Interviewer: The target is a DUF3108 domain-containing protein from Chitinophaga, with this sequence: MKNVLIFLIALCSTTSAVAQNCKGYYYLLENAEVEMTILDANGKPGGKTVYHVTAVRNTGGTTESDFTNTFYDKNNKAMSASTGHFKCSSNGVAIDMKVSVPVMPQMKDMKMEGTSNAALLDYPAGMHVGQELQGGTFELQGNMSGMEVGISYTISNRKVVGQESITTTAGTWNCFKITYDLNFQMKMMGKGIPMKINATEWFAPDFGAVKTASMKDGKNMGGTLITALKK

The starting binder is: GKKEKEKKRKELKKLMKELFKEFKKNADEEEEYDVDEIMEKLKPEAVDDLIELAKKMIAILKLGSAALLFEHAGFFYKFMAYLEKNT

All effects on binding described here come from computed structures, with no laboratory measurement behind them.

The first variant is E71Q. What does that glutamate touch, and what happens?

Designer: E71, in the binder's helix 4, hydrogen-bonds to target Y51, lies against M97 and makes backbone hydrogen bonds with S100. Predicted binding is about the same with glutamine, so E71 stays. Q71 loses the Y51 bond but still meets M97 and S100, suggesting that neither that bond nor the charge is essential.

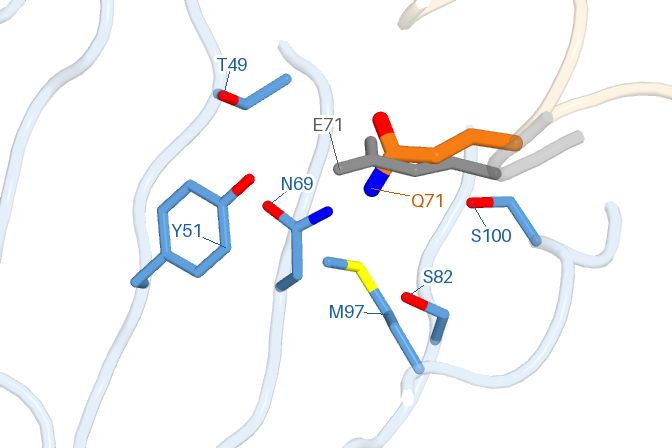
E71Q near target Y51, M97 and S100, with the old side chain gray, the new one orange and target residues blue. Here and below, any dashes link polar atoms that lie close in one sampled model; the text follows the consensus of the predictions, so the two can differ.

Interviewer: What about M80A?

Designer: M80, also in helix 4, rests against target M188 and M189. The variant is predicted to bind far more tightly and becomes the best design so far. Alanine keeps only M188, while elsewhere binder A59 reaches target F71 and binder F70 reaches target M97, and some helix 3 contacts disappear. The long methionine may have crowded the target, with alanine letting the binder settle differently.

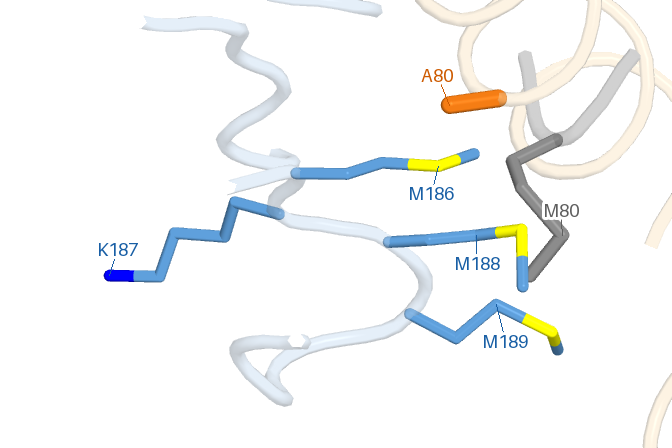
M80A beside target M188 and M189.

Interviewer: How does Y77F fare on top of that?

Designer: Y77 in helix 4 sits among target M112, L140, V149, G150 and I151. The predicted effect is neutral, and tyrosine is retained. Phenylalanine holds the same patch and adds Q141 and G142, so the hydroxyl seems to contribute little on this largely nonpolar surface.

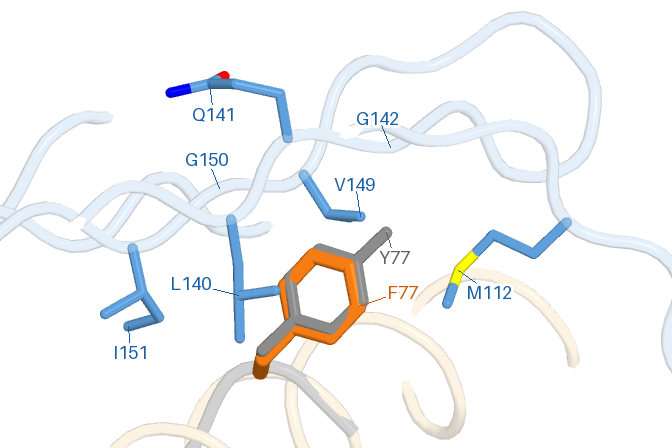
Y77F among target M112, L140, V149 and I151.

Interviewer: And the pair A66P/F70G?

Designer: Both are in helix 4. The backbone of A66 hydrogen-bonds to target S214, and F70 contacts target M97 and Y153. This is an equally good predicted binder, and the pair is set aside. Proline lies against target A199 and S214, while glycine only grazes V99 and Y153. Either the ring contributes little or the proline offsets its loss.

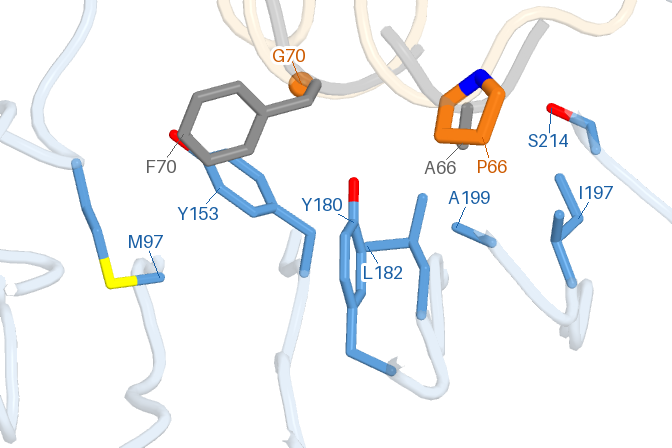
A66P/F70G with target M97, Y153, A199 and S214.

Interviewer: What does Y33F do?

Designer: Y33, in a binder loop, hydrogen-bonds to the backbone of target M188 and leans on M188, M189, K191 and I193. Predicted binding hardly moves, so Y33 remains. Phenylalanine gives up the bond and the M189 contact but keeps the rest, which suggests that the ring does most of the work.

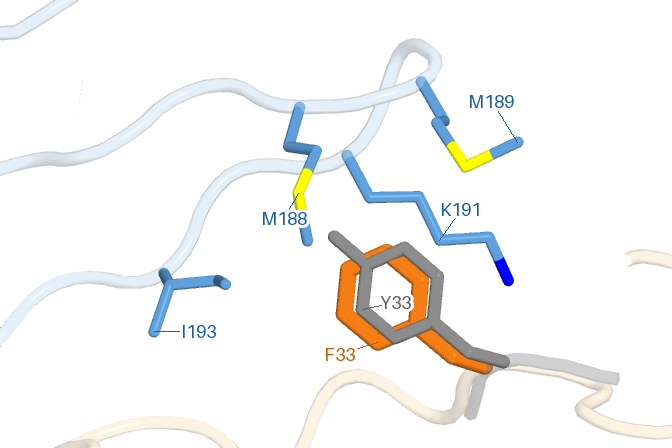
Y33F beside target M188, M189, K191 and I193.

Interviewer: How about F70I?

Designer: This replaces the helix 4 ring that touches target M97 and Y153. The variant is a better predicted binder, and F70I joins M80A in the best design so far. Isoleucine contacts target Y153, I155 and L182, and neighbouring binder L69 now meets target L182 and F184. A branched aliphatic side chain probably fits this hydrophobic patch better. Removing bulk may not suffice, since glycine brought no gain alongside A66P.

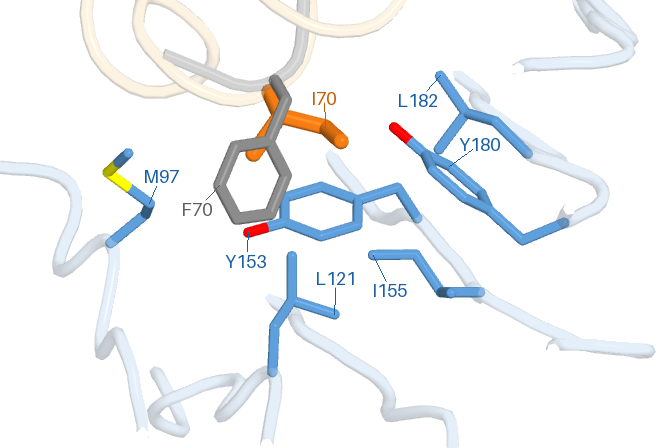
F70I with target M97, Y153, I155 and L182.

Interviewer: What happens with E84A?

Designer: E84, near the end of helix 4, lies against target M144, M147 and V149. There is no appreciable predicted effect, and glutamate stays. Alanine still touches both methionines, and binder A80 picks up target V149. These nonpolar neighbours offer a carboxylate no charged partner, which may be why it is dispensable.

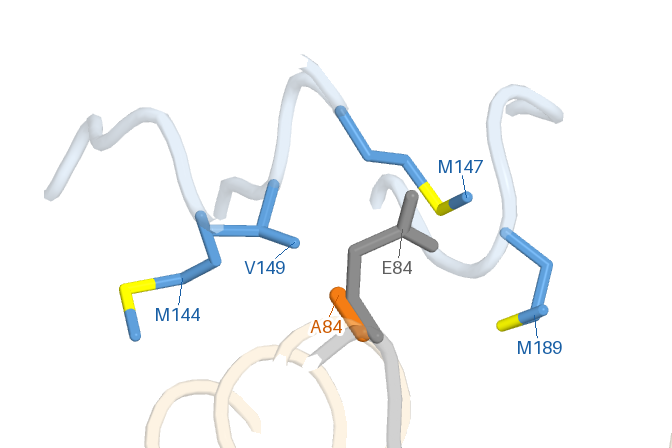
E84A near target M144, M147 and V149.

Interviewer: And K55F?

Designer: K55 in helix 3 only brushes target M79. The variant is predicted to bind about as tightly as the best design so far and is not kept. Phenylalanine makes fuller contact with M79, but binder F76 loses target I151. Aromatic rings generally suit methionine, though here the gain may be too small or cancelled out.

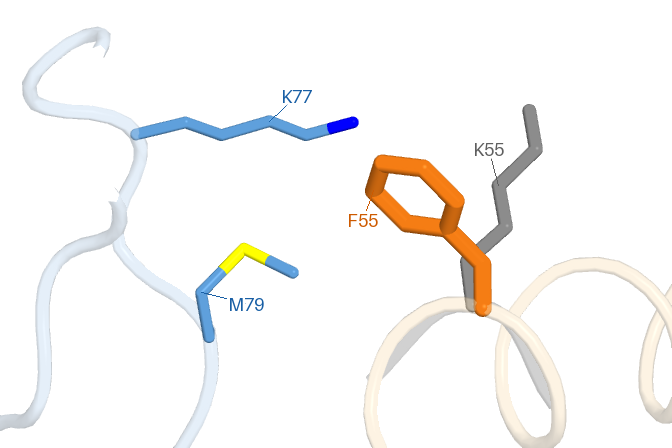
K55F beside target K77 and M79.

Interviewer: What comes of N26M?

Designer: N26 in helix 1 touches target M195 and makes a backbone hydrogen bond to K216. Predicted binding is essentially unchanged, leaving asparagine in place. Methionine preserves both interactions and reaches target M221, while binder L63 loses target D40. A backbone bond needs no particular side chain, which may explain the tolerance.

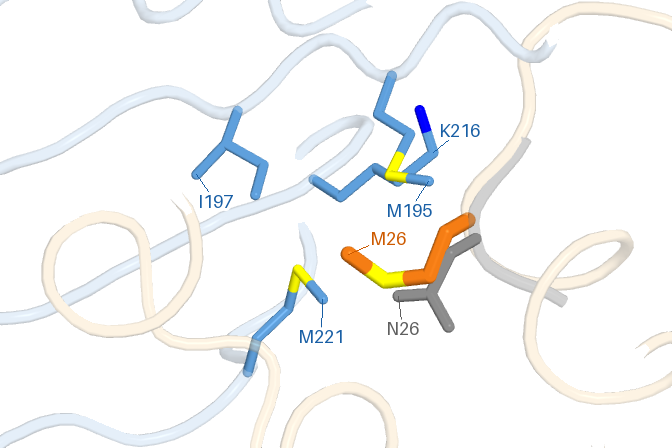
N26M with target M195, K216 and M221.

Interviewer: How does E30M/F75D compare?

Designer: E30, in a binder loop, has no lasting contact with the target, and F75 in helix 4 just skims target S80. The predicted effect is positive, so both substitutions enter the best design so far. M30 makes only glancing contact with target G192 and I193, whereas D75 hydrogen-bonds to S80. Giving that serine hydroxyl a polar partner is a plausible reason, but neither substitution appears alone, so the credit belongs to the pair.

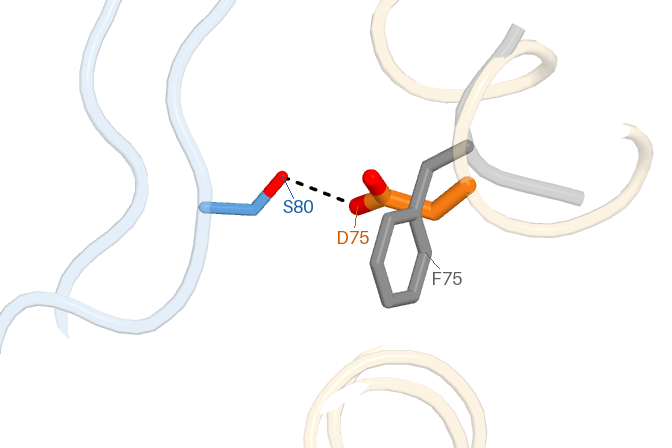
F75D beside target S80.

Interviewer: What about A80E/Y82F?

Designer: In helix 4, A80 touches target M188, and Y82 lies against target Q106 and M107. This variant is predicted to bind more weakly and is dropped. E80 extends to target V149, G150 and K187, hydrogen-bonding to the G150 backbone, while F82 keeps the tyrosine's partners. Binder Y33 loses target M189, and binder A73 loses target I151. A longer side chain at 80 may disturb the fit, as methionine seemed to, although Y82F could share the blame.

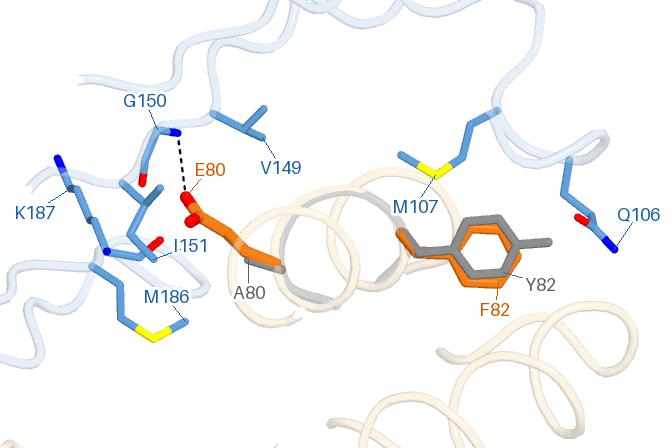
A80E/Y82F with target Q106, M107, V149, G150 and K187.

Interviewer: And L63I/L69I?

Designer: L63 in helix 3 contacts target I38, D40, G46 and F71, and L69 in helix 4 contacts target L182, F184 and M195. The result is a comparable predicted binder, so both leucines stay. I63 keeps D40 and F71 and adds a backbone hydrogen bond with target A41, while I69 keeps only M195. That bond, and a new contact between binder A66 and target I197, may compensate for the reduced packing.

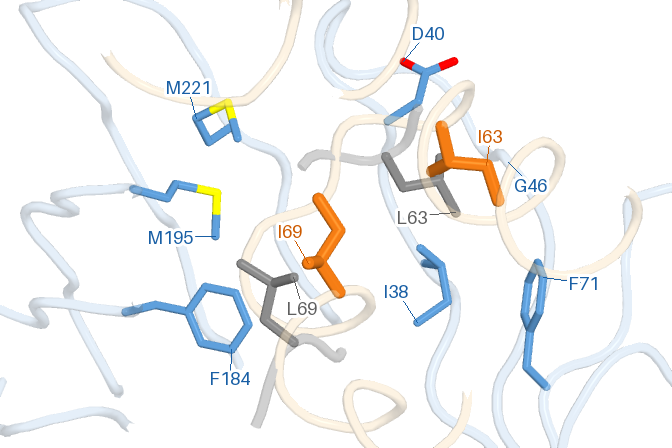
L63I/L69I with target I38, D40, F71, F184 and M195.

Interviewer: What does E45M/L68Y do?

Designer: E45 in helix 3 has no consistent target partner, and L68 in helix 4 nestles against target I38 and F71. The predicted effect is negative, and neither substitution is carried forward. M45 also finds no partner. Y68 keeps I38, reaches target T224 and hydrogen-bonds to T49, but loses F71, as does binder H72. The larger ring may disrupt the packing around F71, though its effect is not separated from that of E45M.

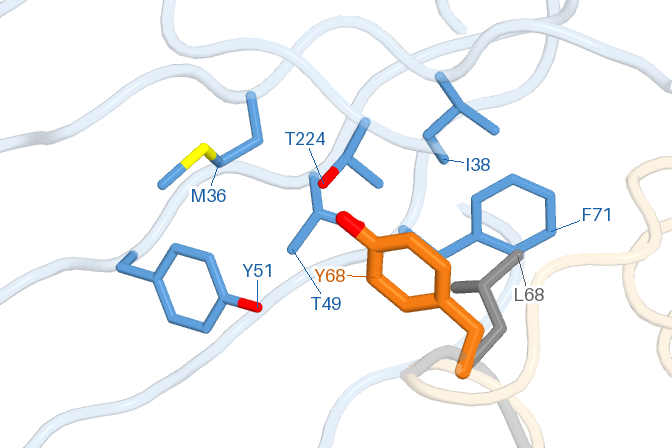
L68Y among target I38, T49, F71 and T224.

Interviewer: How does L69F turn out?

Designer: This is again the helix 4 leucine against target L182, F184 and M195. Predicted binding stays level, and L69 is retained. Phenylalanine trades L182 for target I197, while binder L61 loses target M195. Together with the isoleucine variant, this suggests that the patch accepts several hydrophobic shapes.

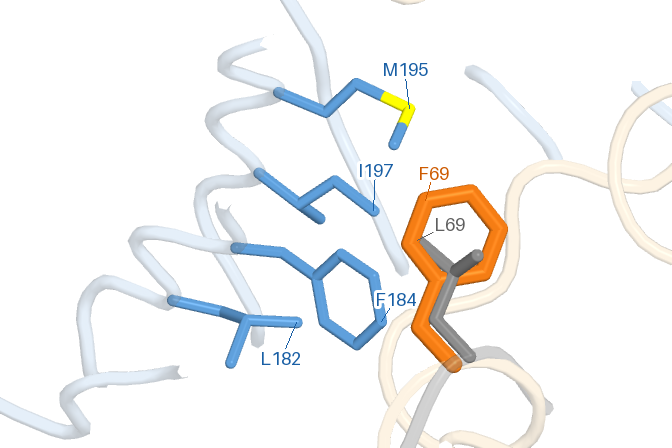
L69F with target L182, F184, M195 and I197.

Interviewer: What about E84A now that E30M/F75D is present?

Designer: E84 in helix 4 still touches target M144, M147 and V149. Once more the predicted effect is neutral, and the substitution is left out. Alanine loses V149 and holds both methionines, supporting the inference that the charge matters little here.

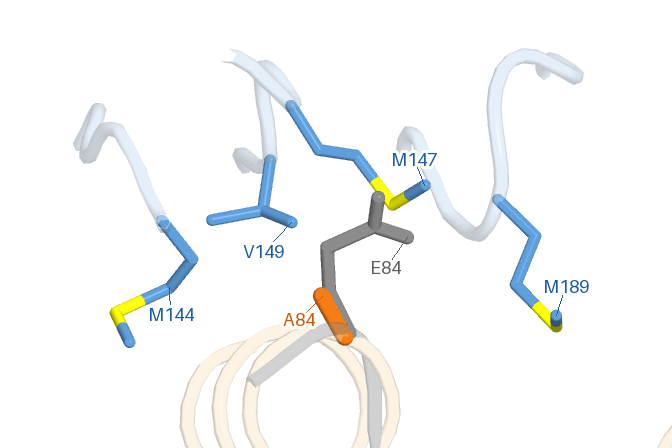
E84A beside target M144, M147 and V149.

Interviewer: And Y77L/K85Q?

Designer: Both are in helix 4. Y77 covers target M112, L140, Q141 and V149 through I151, and K85 touches target Q106, M110 and M144. The variant is neither a better nor a poorer predicted binder, so it is not adopted. Leucine loses Q141 and V149 but gains target M107, and glutamine keeps only Q106. Binder A81 now meets M107 and M144, so local repacking may make up the difference.

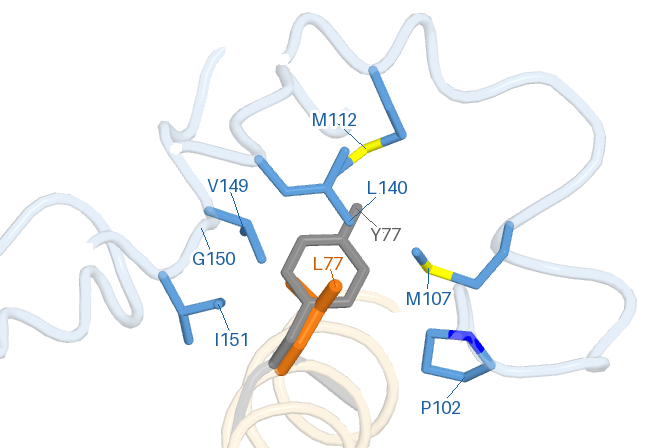
Y77L among target M107, M112, L140 and I151.

Interviewer: What happens with A81F?

Designer: A81 in helix 4 touches target M110. Binding is predicted to be much the same, and alanine stays. Phenylalanine keeps M110 and adds target Q106, M107 and M144. There appears to be room for a ring, but the contacts do not explain why it brings no benefit.

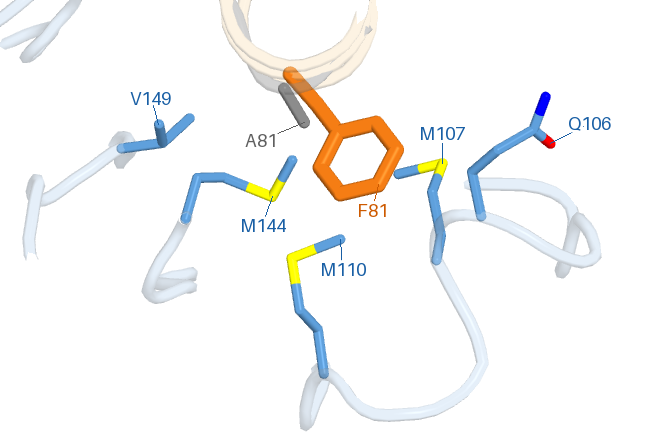
A81F with target Q106, M107, M110 and M144.

Interviewer: Which design is best overall?

Designer: The one carrying E30M/F70I/F75D/M80A. It is predicted to bind far more tightly than the start, and its interface is modelled with confidence. Its sequence is: GKKEKEKKRKELKKLMKELFKEFKKNADEMEEYDVDEIMEKLKPEAVDDLIELAKKMIAILKLGSAALLIEHAGDFYKFAAYLEKNT

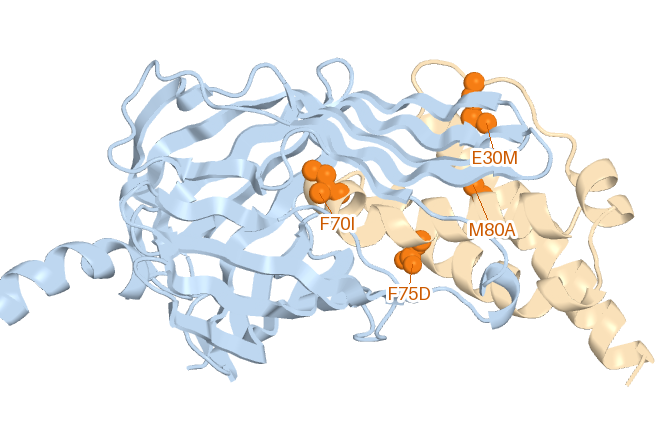
The whole final complex, with the target pale blue, the binder pale orange and side chains that differ from the start as orange spheres.

Interviewer: What does this target want from a binder?

Designer: The predictions favor a mostly hydrophobic face fitted to a methionine-rich surface, with helix 4 carrying much of the interface. The clearest preferences are a small residue at binder position 80, next to target M188, and a branched aliphatic one at 70, against target Y153 and L182. They also favor aspartate at 75, bonded to target S80, in combination with methionine at 30.

Around these, binder L63 and L68 cover target I38 and F71, and a ring at binder position 33 lies along target M188, K191 and I193. Binder positions 69 and 77 accept varied hydrophobic side chains, facing target M195 and I151 respectively. The charges at binder positions 71 and 84 appear optional.

The predictions argue against long side chains at 80 and, less certainly, tyrosine at 68. Extra contacts alone are a poor guide: hydrophobic replacements at 26, 55 and 81 add contacts without predicted gain, and both poorer predicted binders form new hydrogen bonds while giving up existing packing.